Target, a GatB/YqeY domain-containing protein from an unclassified Treponema: MEYTIKAFTMERLKIRKENPVRSNVLLMLADAVKSITIDERRPETEADFKKCALKMYQETQNTIAEYKKGGAATDELEEELRIIEEFMPKMLSADEMTAAAKKVIDSLPEADRNLKNIMPKLKEIEGFDMKSAKSIIEGLLK

Starting antibody Fv: VH: QVQLVQSGAEVKKPGASVKVSCKASGYPIFLRKIHWVRQAPGQGLEWIGEFNARFRMKNYNEKFKSKATMTVDTSTNTAYMELSSLRSEDTAVYYCASSEELPYGSLADYWGQGTLVTVSS VL: DIQMTQSPSSLSASVGDRVTITCSASSSFVDIYWYQQKPGKAPKLLIYDADTLQSGVPSRFSGSGSGTDYTFTISSLQPEDIATYYCQQRYVGTATFGQGTKVEIK

Here is the predicted structure of the unmutated complex.
């Protein structure tokens, strides 16, 4: 399926009666991407869908945790979570992140090997956990 | 069981602001999208925007983008809409609604009772 | 953006008559809802997904259509059906109501 709002809208309407849970997830993803692209006044990209899917995954996990504390059923939310996962970026392992950061650092002149120049480049890497980025960079710089 | 209860009627002068509240009971407000809709006297329905509290995302009708600000307070289970720089043309009944398709083929359709905002000099 | 054209703006019919209201969207790939609003009340959903009846809504109400053209029908008008009816299209991140159709009994 093409990563456009139009394609997600077409597919969700097509499957609405046969697969209402998947239809709703596709709609929620398209809504989230639209919210970003209107604010930034630009067309959507595949990266927008992956970013939104990751955020939706995390928020759905939080919702499931709250329901379990309250003893409420989570079957519906768990099915949503599995569907959202199909659209998430593949997250890098700790070793993969270290290797990717090393490549970025090595690609820069020595004078440019600092957080200011490295952080934006790591942010462009799909599946890089930016919460770990500073620690990884600092460990790699002597 | 599920209810949306809105704040009371307001009378405002041109240029003022108003904040309309919409308290949900019987369900957590962060689970569903909240829509805001207005209806001027004798006129049809106008969609103002939607707030997805679960994912903290907003979409506005372009006509209202500089007029309306939607927020949600999950601790009080309450949605808000603030209207700024009020003009007489903003005189209307303002509704909040939770109207979205649920998984497994059911649909939620809950509306607040409406809040009359009158703008006059 | 998306425009809805709803017609007629008003109609008058007898009890038992078949009533038809139409909506045209300015684009395809929209999701169509039909609402009933009685004076002084909030709107009430009757039809979603263009043709799916909301729970608790009488079977005399129905919806049909695809693409840009949609129809709402009351198969046998009843006195309690006096109201204004609105179509609404929803598209990702936006929604638009039709102008409304006031239905009266002769």
């Amino acid at each position: 399926m093409e990563y456009t709002i139009k394609a997600f809208t077409m597919e969700r309407l097509k499957i609405r009666k046969e697969n209402p849970v998947r239809s709703n997830v596709l709609l929620m993803l398209a809504d989230a991407v639209k919210s970003i692209t209107i604010d930034e006044r630009r067309p959507e990209t595949e990266a927008d869908f992956k970013k939104c899917a990751l955020k939706m995954y995390q928020e759905t996990q939080n919702t499931i945790a709250e329901y379990k504390k309250g003893g409420a059923a989570t079957d519906e939310l768990e099915e949503e979570l599995r569907i959202i996962e199909e659209f998430m970026p593949k997250m890098l392992s700790a070793d993969e992140m270290t290797a990717a950061a090393k490549k970025v650092i090595d690609s820069l002149p020595e004078a440019d090997r600092n957080l200011k120049n490295i952080m934006p480049k790591l942010k462009e890497i799909e599946g890089f956990d930016m919460k770990s980025a500073k620690s990884i960079i600092e460990g790699l710089l002597k | 069981q599920v209810q949306l209860v809105q704040s009371g009627a307001e009378v405002k002068k041109p240029g003022a602001s108003v904040k309309v509240s919409c308290k949900a009971s019987g369900y957590p407000i962060f689970l569903r999208k909240i829509h805001w809709v207005r209806q001027a006297p004798g006129q049809g329905l106008e969609w103002i925007g939607e707030f997805n509290a679960r994912f903290r995302m907003k979409n506005y009708n372009e006509k209202f983008k500089s007029k309306a600000t939607m927020t949600v307070d999950t601790s009080t289970n309450t949605a808000y809409m603030e209207l700024s720089s009020l003009r007489s043309e903003d005189t209307a009944v303002y509704y909040c609604a939770s109207s979205e398709e649920l998984p497994y083929g059911s649909l939620a359709d809950y509306w607040g009772q409406g809040t009359l905002v009158t703008v006059s000099s | 953006d998306i425009q809805m054209t709803q017609s007629p703006s008003s109609l008058s019919a007898s009890v038992g008559d078949r009533v038809t209201i139409t909506c045209s969207a300015s684009s395809s790939f929209v999701d169509i809802y039909w609402y009933q609003q009685k004076p002084g009340k909030a709107p009430k959903l009757l039809i979603y997904d263009a043709d799916t009846l909301q729970s608790g809504v009488p079977s005399r109400f129905s919806g049909s259509g695809s693409g840009t053209d949609y129809t709402f029908t009351i198969s046998s008008l009843q006195p309690e059906d006096i109201a204004t009816y609105y179509c609404q299209q929803r598209y990702v991140g936006t929604a638009t109501f039709g102008q409304g159709t006031k239905v009266e009994i002769k």

Binder residues are marked HC (heavy chain) or LC (light chain) and numbered sequentially along each chain; unmarked residues belong to the target. The site is helical. The light chain faces a basic patch of R12, R16 and K17, while the heavy chain covers M28, A32, M56 and Y67 and the acidic D31, E59 and E80.

All structures and binding outcomes here are computed, not measured. Each round changes the template, the best design so far.

## Round 1

HC R54->F + R56->N + M57->I is predicted to destabilize the complex. In CDR-H2, HC R54 forms a salt bridge with E80; phenylalanine cannot, and lies against E59 and T60 while HC F55 loses E59. HC I57 adds D31 to the existing A32 contact, and HC 56 has no steady partner either way. The lost charge pair is a plausible cause.

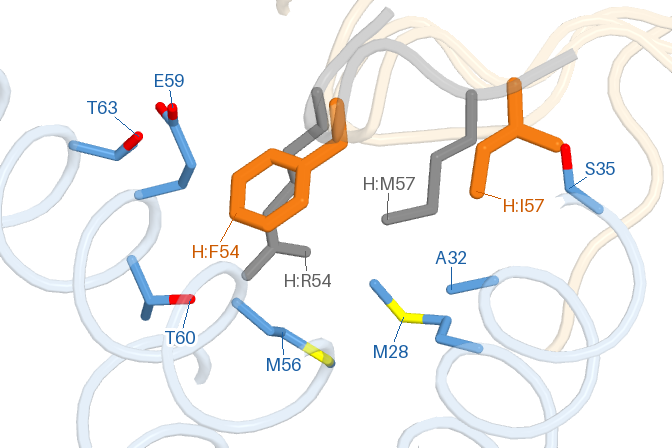
HC R54->F and M57->I near target A32, E59 and T60, with old side chains gray, new ones orange and target residues blue. In every panel, a dashed line is a polar contact in that particular model; some don't hold up in repeat predictions, and the text doesn't count them.

## Round 2

With HC R54->Y + F55->Y + K58->L, the binder is expected to bind far worse. The template has HC R54 paired with E80, HC F55 against M28, M56 and E59, and HC K58 grazing S35. The variant has no reliable modelled pose, so its contacts cannot explain the drop.

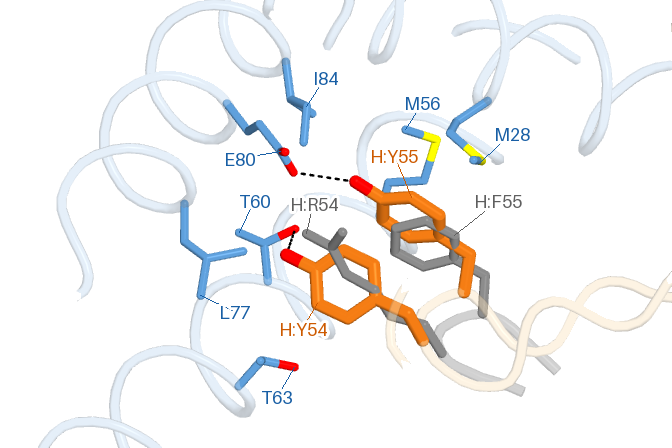
HC F55->Y and R54->Y with target M28, M56 and E80.

## Round 3

The binder with HC L31->A + R54->T + R56->T should, by prediction, bind less tightly than the template. In CDR-H1, HC A31 still reaches Y67, as leucine does. Threonine at HC 54 is short and neutral, giving up E80 for a faint touch on E59 and T63, and HC T56 only brushes E59. The missing salt bridge is again the likeliest cost.

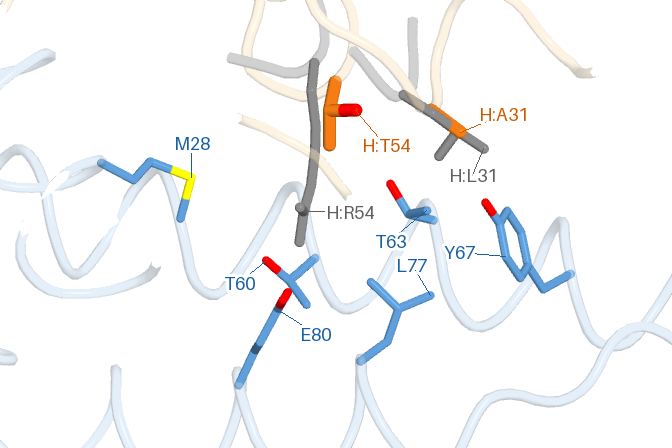
HC R54->T and L31->A with target T63, Y67 and E80.

## Round 4

For HC K58->P + E101->P + LC D49->E, computed binding is about level with the template, which is kept. Proline at HC 101, in CDR-H3, drops the salt bridges to R12 and R16 and just grazes N24. LC E49 stays against R16 but loses its salt bridge, and HC 58 remains marginal at S35. These charge pairs seem dispensable, perhaps because LC D31 also pairs with both arginines.

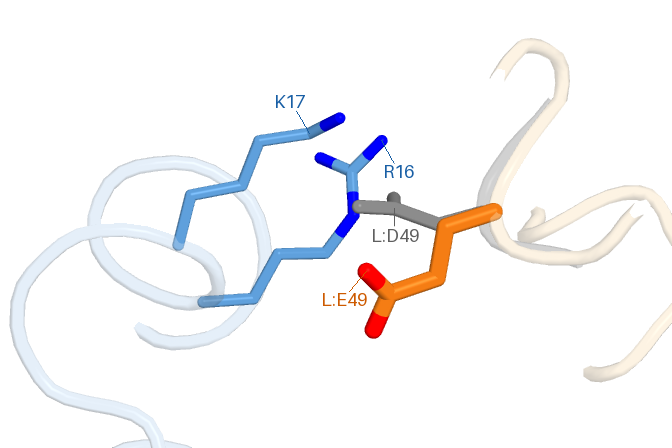
LC D49->E beside target R16 and K17.

## Round 5

According to the prediction, HC R54->L + M57->V binds worse than the template. Leucine gives up E80 and hardly reaches E59. HC V57 keeps A32 and adds S35, but HC F55 loses E59 and LC F29 loses K6. Aromatic, polar and aliphatic replacements of HC R54 have now all accompanied losses, which suggests its charge and reach matter.

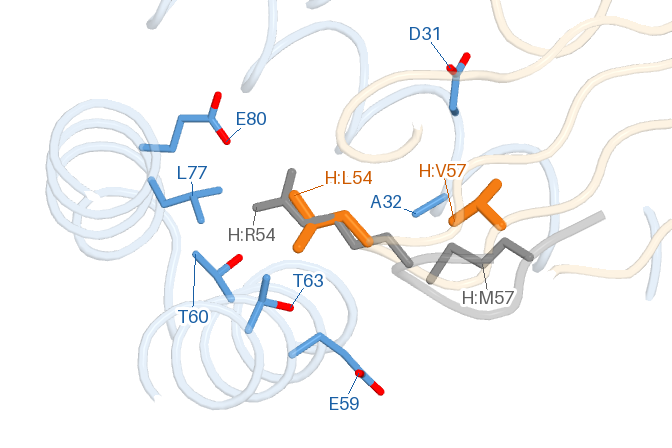
HC R54->L and M57->V with target A32, E59 and E80.

## Round 6

HC M57->I + L102->F is predicted to stabilize the complex, and becomes the template. Isoleucine sits on A32 as methionine does, and HC F102 lightly touches N24 where leucine has no steady contact. D31 gains a hydrogen bond from HC N59 while losing its salt bridge with HC K33 and its hydrogen bond with the LC G93 backbone.

A less flexible side chain may suit the small A32 surface, but neither change is tested alone. HC I57 also appears in round 1, where losing HC R54 may mask any benefit.

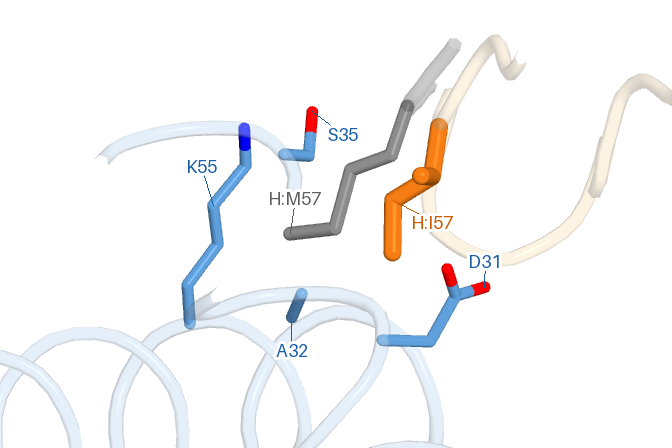
HC M57->I beside target D31, A32 and S35.

## Round 7

With HC F30->K + R56->D + LC F29->L, the modelled binder binds better, and all three changes enter the template. HC F30 has no steady contact, whereas lysine forms a salt bridge with E66. HC 56 stays free of the target, and LC L29 in CDR-L1 covers K6 and M10 as phenylalanine does. The new charge pair is the most visible explanation, though it is not isolated.

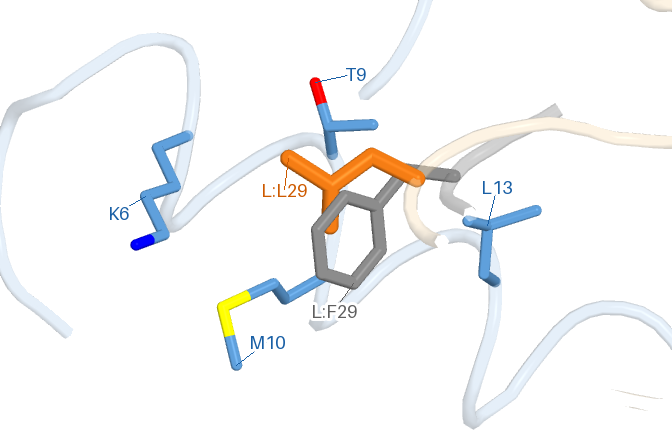
LC F29->L against target K6 and M10.

## Round 8

The binder with HC L31->I + N59->K is expected to bind less tightly than the template. Isoleucine keeps Y67, and HC K59 turns the hydrogen bond with D31 into a salt bridge. Elsewhere there are gains at R16 and I5, but HC Y104 leaves P20, LC V92 leaves L27 and LC D49 loses its backbone hydrogen bond to R16. The longer lysine may reach D31 at the expense of the wider fit.

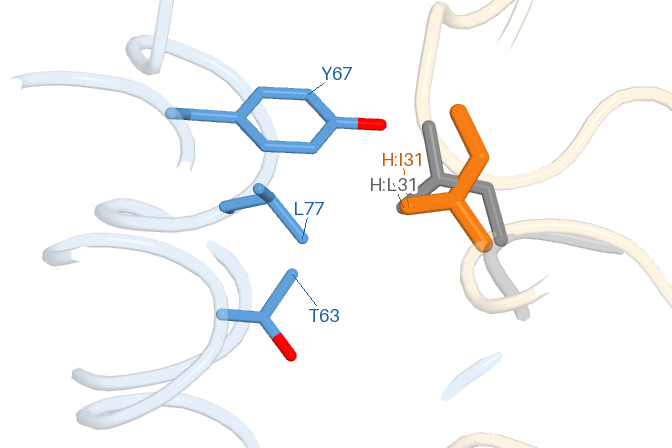
HC L31->I near target T63, Y67 and L77.

## Round 9

For HC L31->Y + K33->R + F55->L, computed binding is weaker than the template's. Tyrosine keeps Y67, adds T63 and hydrogen-bonds to E66. HC R33 skims N24, L27 and M28, where lysine has no steady partner, and HC L55 retains the phenylalanine's neighbours. Despite further gains, the links from HC P28 to Y67, HC N59 to D31 and LC Y91 to T9 disappear. Leucine may cover M28 and M56 less fully than a ring, but the contacts single out no cause.

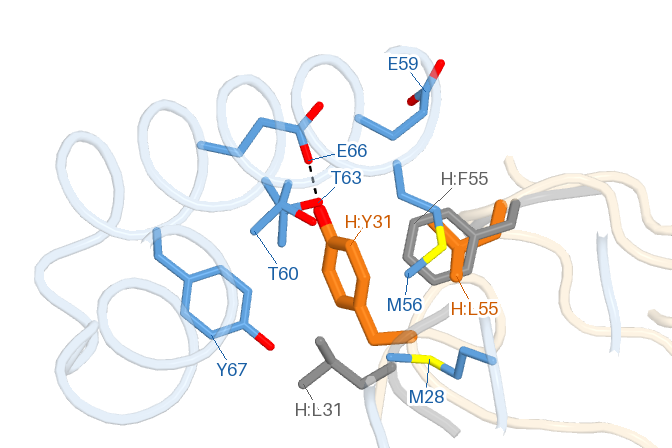
HC F55->L and L31->Y with target M28, M56, E66 and Y67.

## Round 10

According to the prediction, HC K30->R + F102->M + LC D49->W binds much like the template, which stays. Arginine preserves the E66 salt bridge, and methionine loses only a faint touch on E76. In CDR-L2, tryptophan gives up the R16 salt bridge but keeps the backbone hydrogen bond and lies along R16 and K17, while LC T52 loses K17. As in round 4, LC 49 seems not to need that salt bridge.

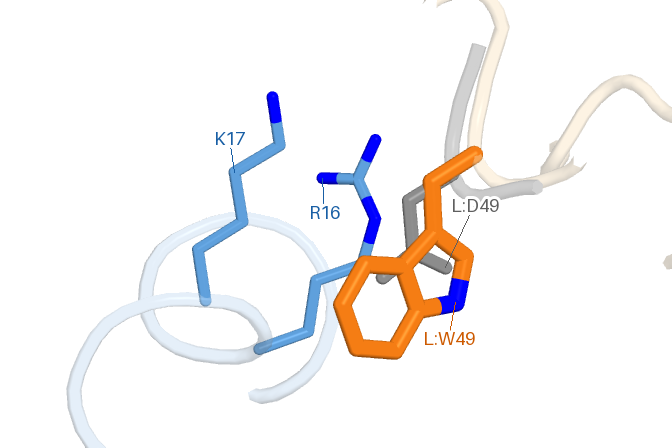
LC D49->W beside target R16 and K17.

## Round 11

HC L31->Y + R54->Y is predicted to destabilize the complex. HC Y31 keeps Y67, though HC P28 loses it. HC Y54 rests on T63, as arginine does, and hydrogen-bonds to it, but the E80 salt bridge is gone. A neutral hydrogen bond appears a poor substitute, although the bulkier HC 31 may contribute.

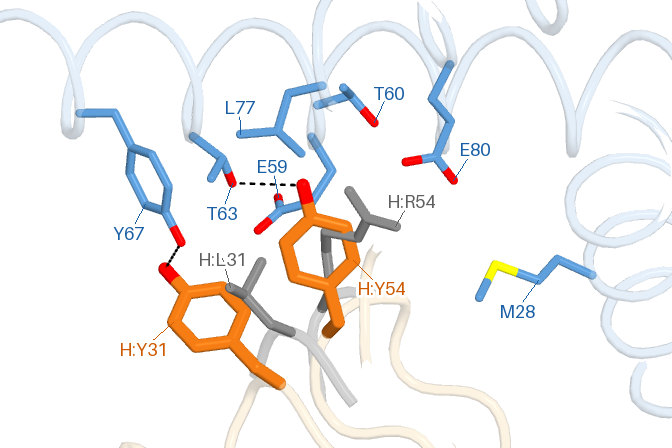
HC R54->Y and L31->Y with target T63, Y67 and E80.

## Round 12

With HC I57->P + F102->Y + Y104->N, predicted binding is far worse. Proline only grazes A32 and S35, HC Y102 loses the slight E76 contact, and asparagine scarcely reaches P20, on which HC Y104 rests. Salt bridges from HC K33 to D31 and HC E101 to R16 return without rescuing the design. Weakening the nonpolar contacts at A32 and P20 together probably matters, and proline may also distort CDR-H2.

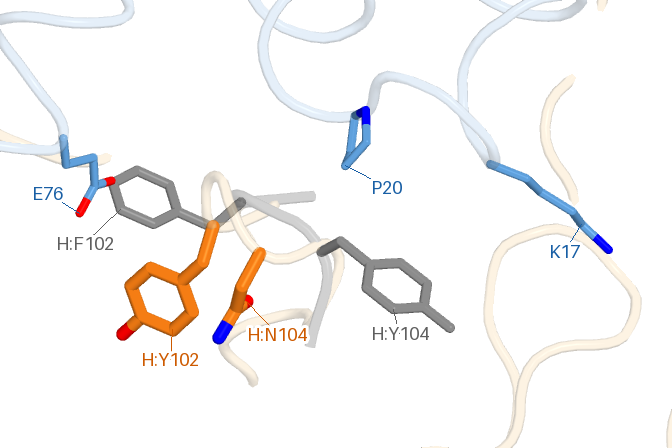
HC Y104->N and F102->Y with target P20 and E76.

## Round 13

The binder with HC F55->L + E100->N + E101->L is expected to bind less tightly than the template. HC L55 keeps M28 and M56 but loses E59. Neither glutamate has a steady contact in this template; HC N100 has none either, while HC L101 makes a backbone hydrogen bond to N24. Salt bridges appear at D31 and K55, yet HC N59 loses D31. As in round 9, the smaller HC 55 is a suspect.

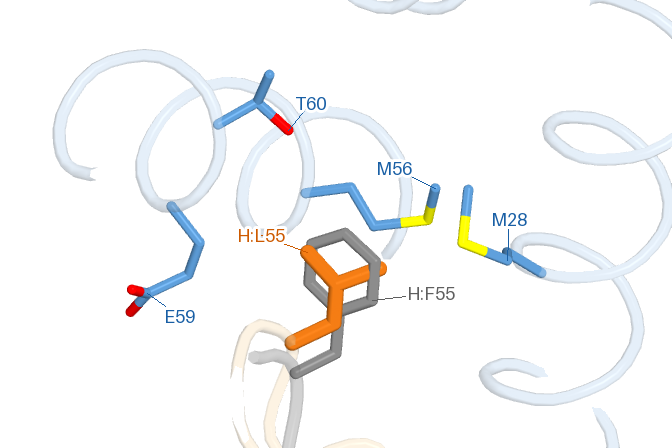
HC F55->L with target M28, M56 and E59.

## Round 14

For HC R54->Y + K58->A, computed binding is far weaker than the template's. Tyrosine leaves T63 and E80 for M28, M56 and E59, the patch HC F55 normally covers, and alanine loses the light touch on S35. HC F55 now meets A32 and HC K30 pairs with E59. The binder appears to slide, suggesting that HC R54 helps fix its position.

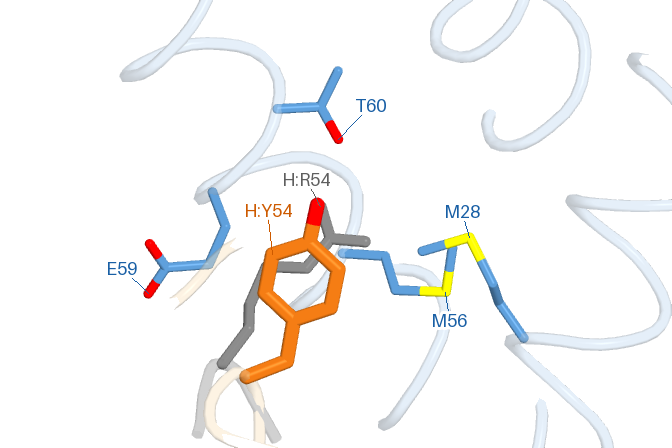
HC R54->Y with target M28, M56 and E59, the old binder laid onto the new pose.

## Round 15

According to the prediction, HC L31->G + LC T52->S binds about as well as the template, which is retained. Glycine makes only glancing contact with Y67 and T63, and serine loses the K17 hydrogen bond. HC K30 gains a backbone hydrogen bond to Y67 and HC R54 reaches M28, which may compensate. Neither original side chain looks essential.

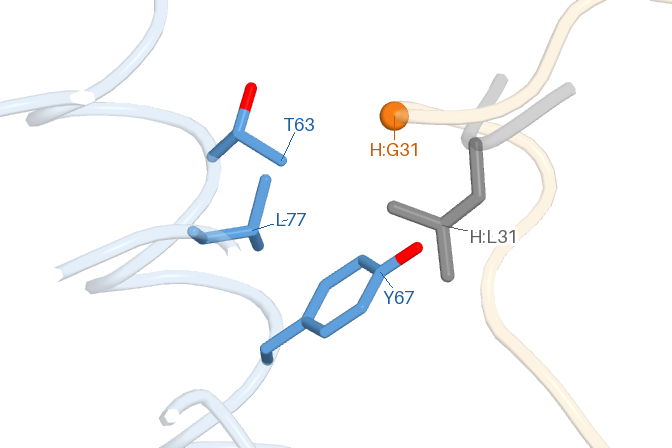
HC L31->G near target T63 and Y67.

## Round 16

HC N59->R + E101->D is predicted to destabilize the complex. Arginine replaces the D31 hydrogen bond with a salt bridge, but comes close to the like-charged K34. HC D101 pairs with R12, where glutamate has no steady contact. As in round 8, LC V92 loses L27 and LC D49 loses its backbone bond to R16, so a long, positive HC 59 plausibly disturbs the light chain's fit.

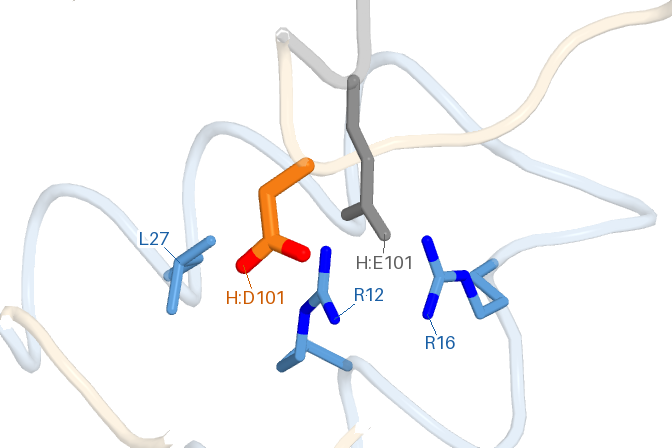
HC E101->D with target R12, R16 and L27.

## What the target wants

The best design is the round 7 template, carrying HC F30->K + R56->D + M57->I + L102->F + LC F29->L. Its modelled interface is confident, and it is predicted to bind far better than the start.

Final sequence: VH: QVQLVQSGAEVKKPGASVKVSCKASGYPIKLRKIHWVRQAPGQGLEWIGEFNARFDIKNYNEKFKSKATMTVDTSTNTAYMELSSLRSEDTAVYYCASSEEFPYGSLADYWGQGTLVTVSS VL: DIQMTQSPSSLSASVGDRVTITCSASSSLVDIYWYQQKPGKAPKLLIYDADTLQSGVPSRFSGSGSGTDYTFTISSLQPEDIATYYCQQRYVGTATFGQGTKVEIK

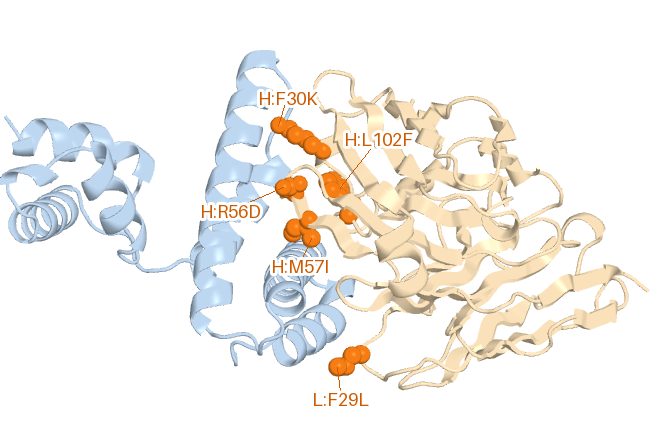
The whole final complex, with the target pale blue, the binder pale orange and side chains that differ from the start as orange spheres.

The predictions favor positive side chains toward the target's glutamates: arginine at HC 54 for E80, and lysine or arginine at HC 30 for E66. Every variant lacking HC R54 fares worse, though each carries other changes too. They also favor phenylalanine at HC 55 over M28 and M56, isoleucine at HC 57 on A32, tyrosine at HC 104 on P20, and a small, neutral asparagine at HC 59 for D31.

On the light chain, LC L29 covers K6 and M10. LC D31 and LC D51 pair with the basic patch, and LC Y91 and LC V92 rest on T9 and L27, but these four are never varied. LC 49, LC 52 and HC 102 appear tolerant, and HC 31 can shrink.

The predictions argue against removing HC R54, placing lysine or arginine at HC 59, and shrinking the nonpolar contacts at HC 55, HC 57 and HC 104. They favor a new salt bridge only where the surrounding fit survives.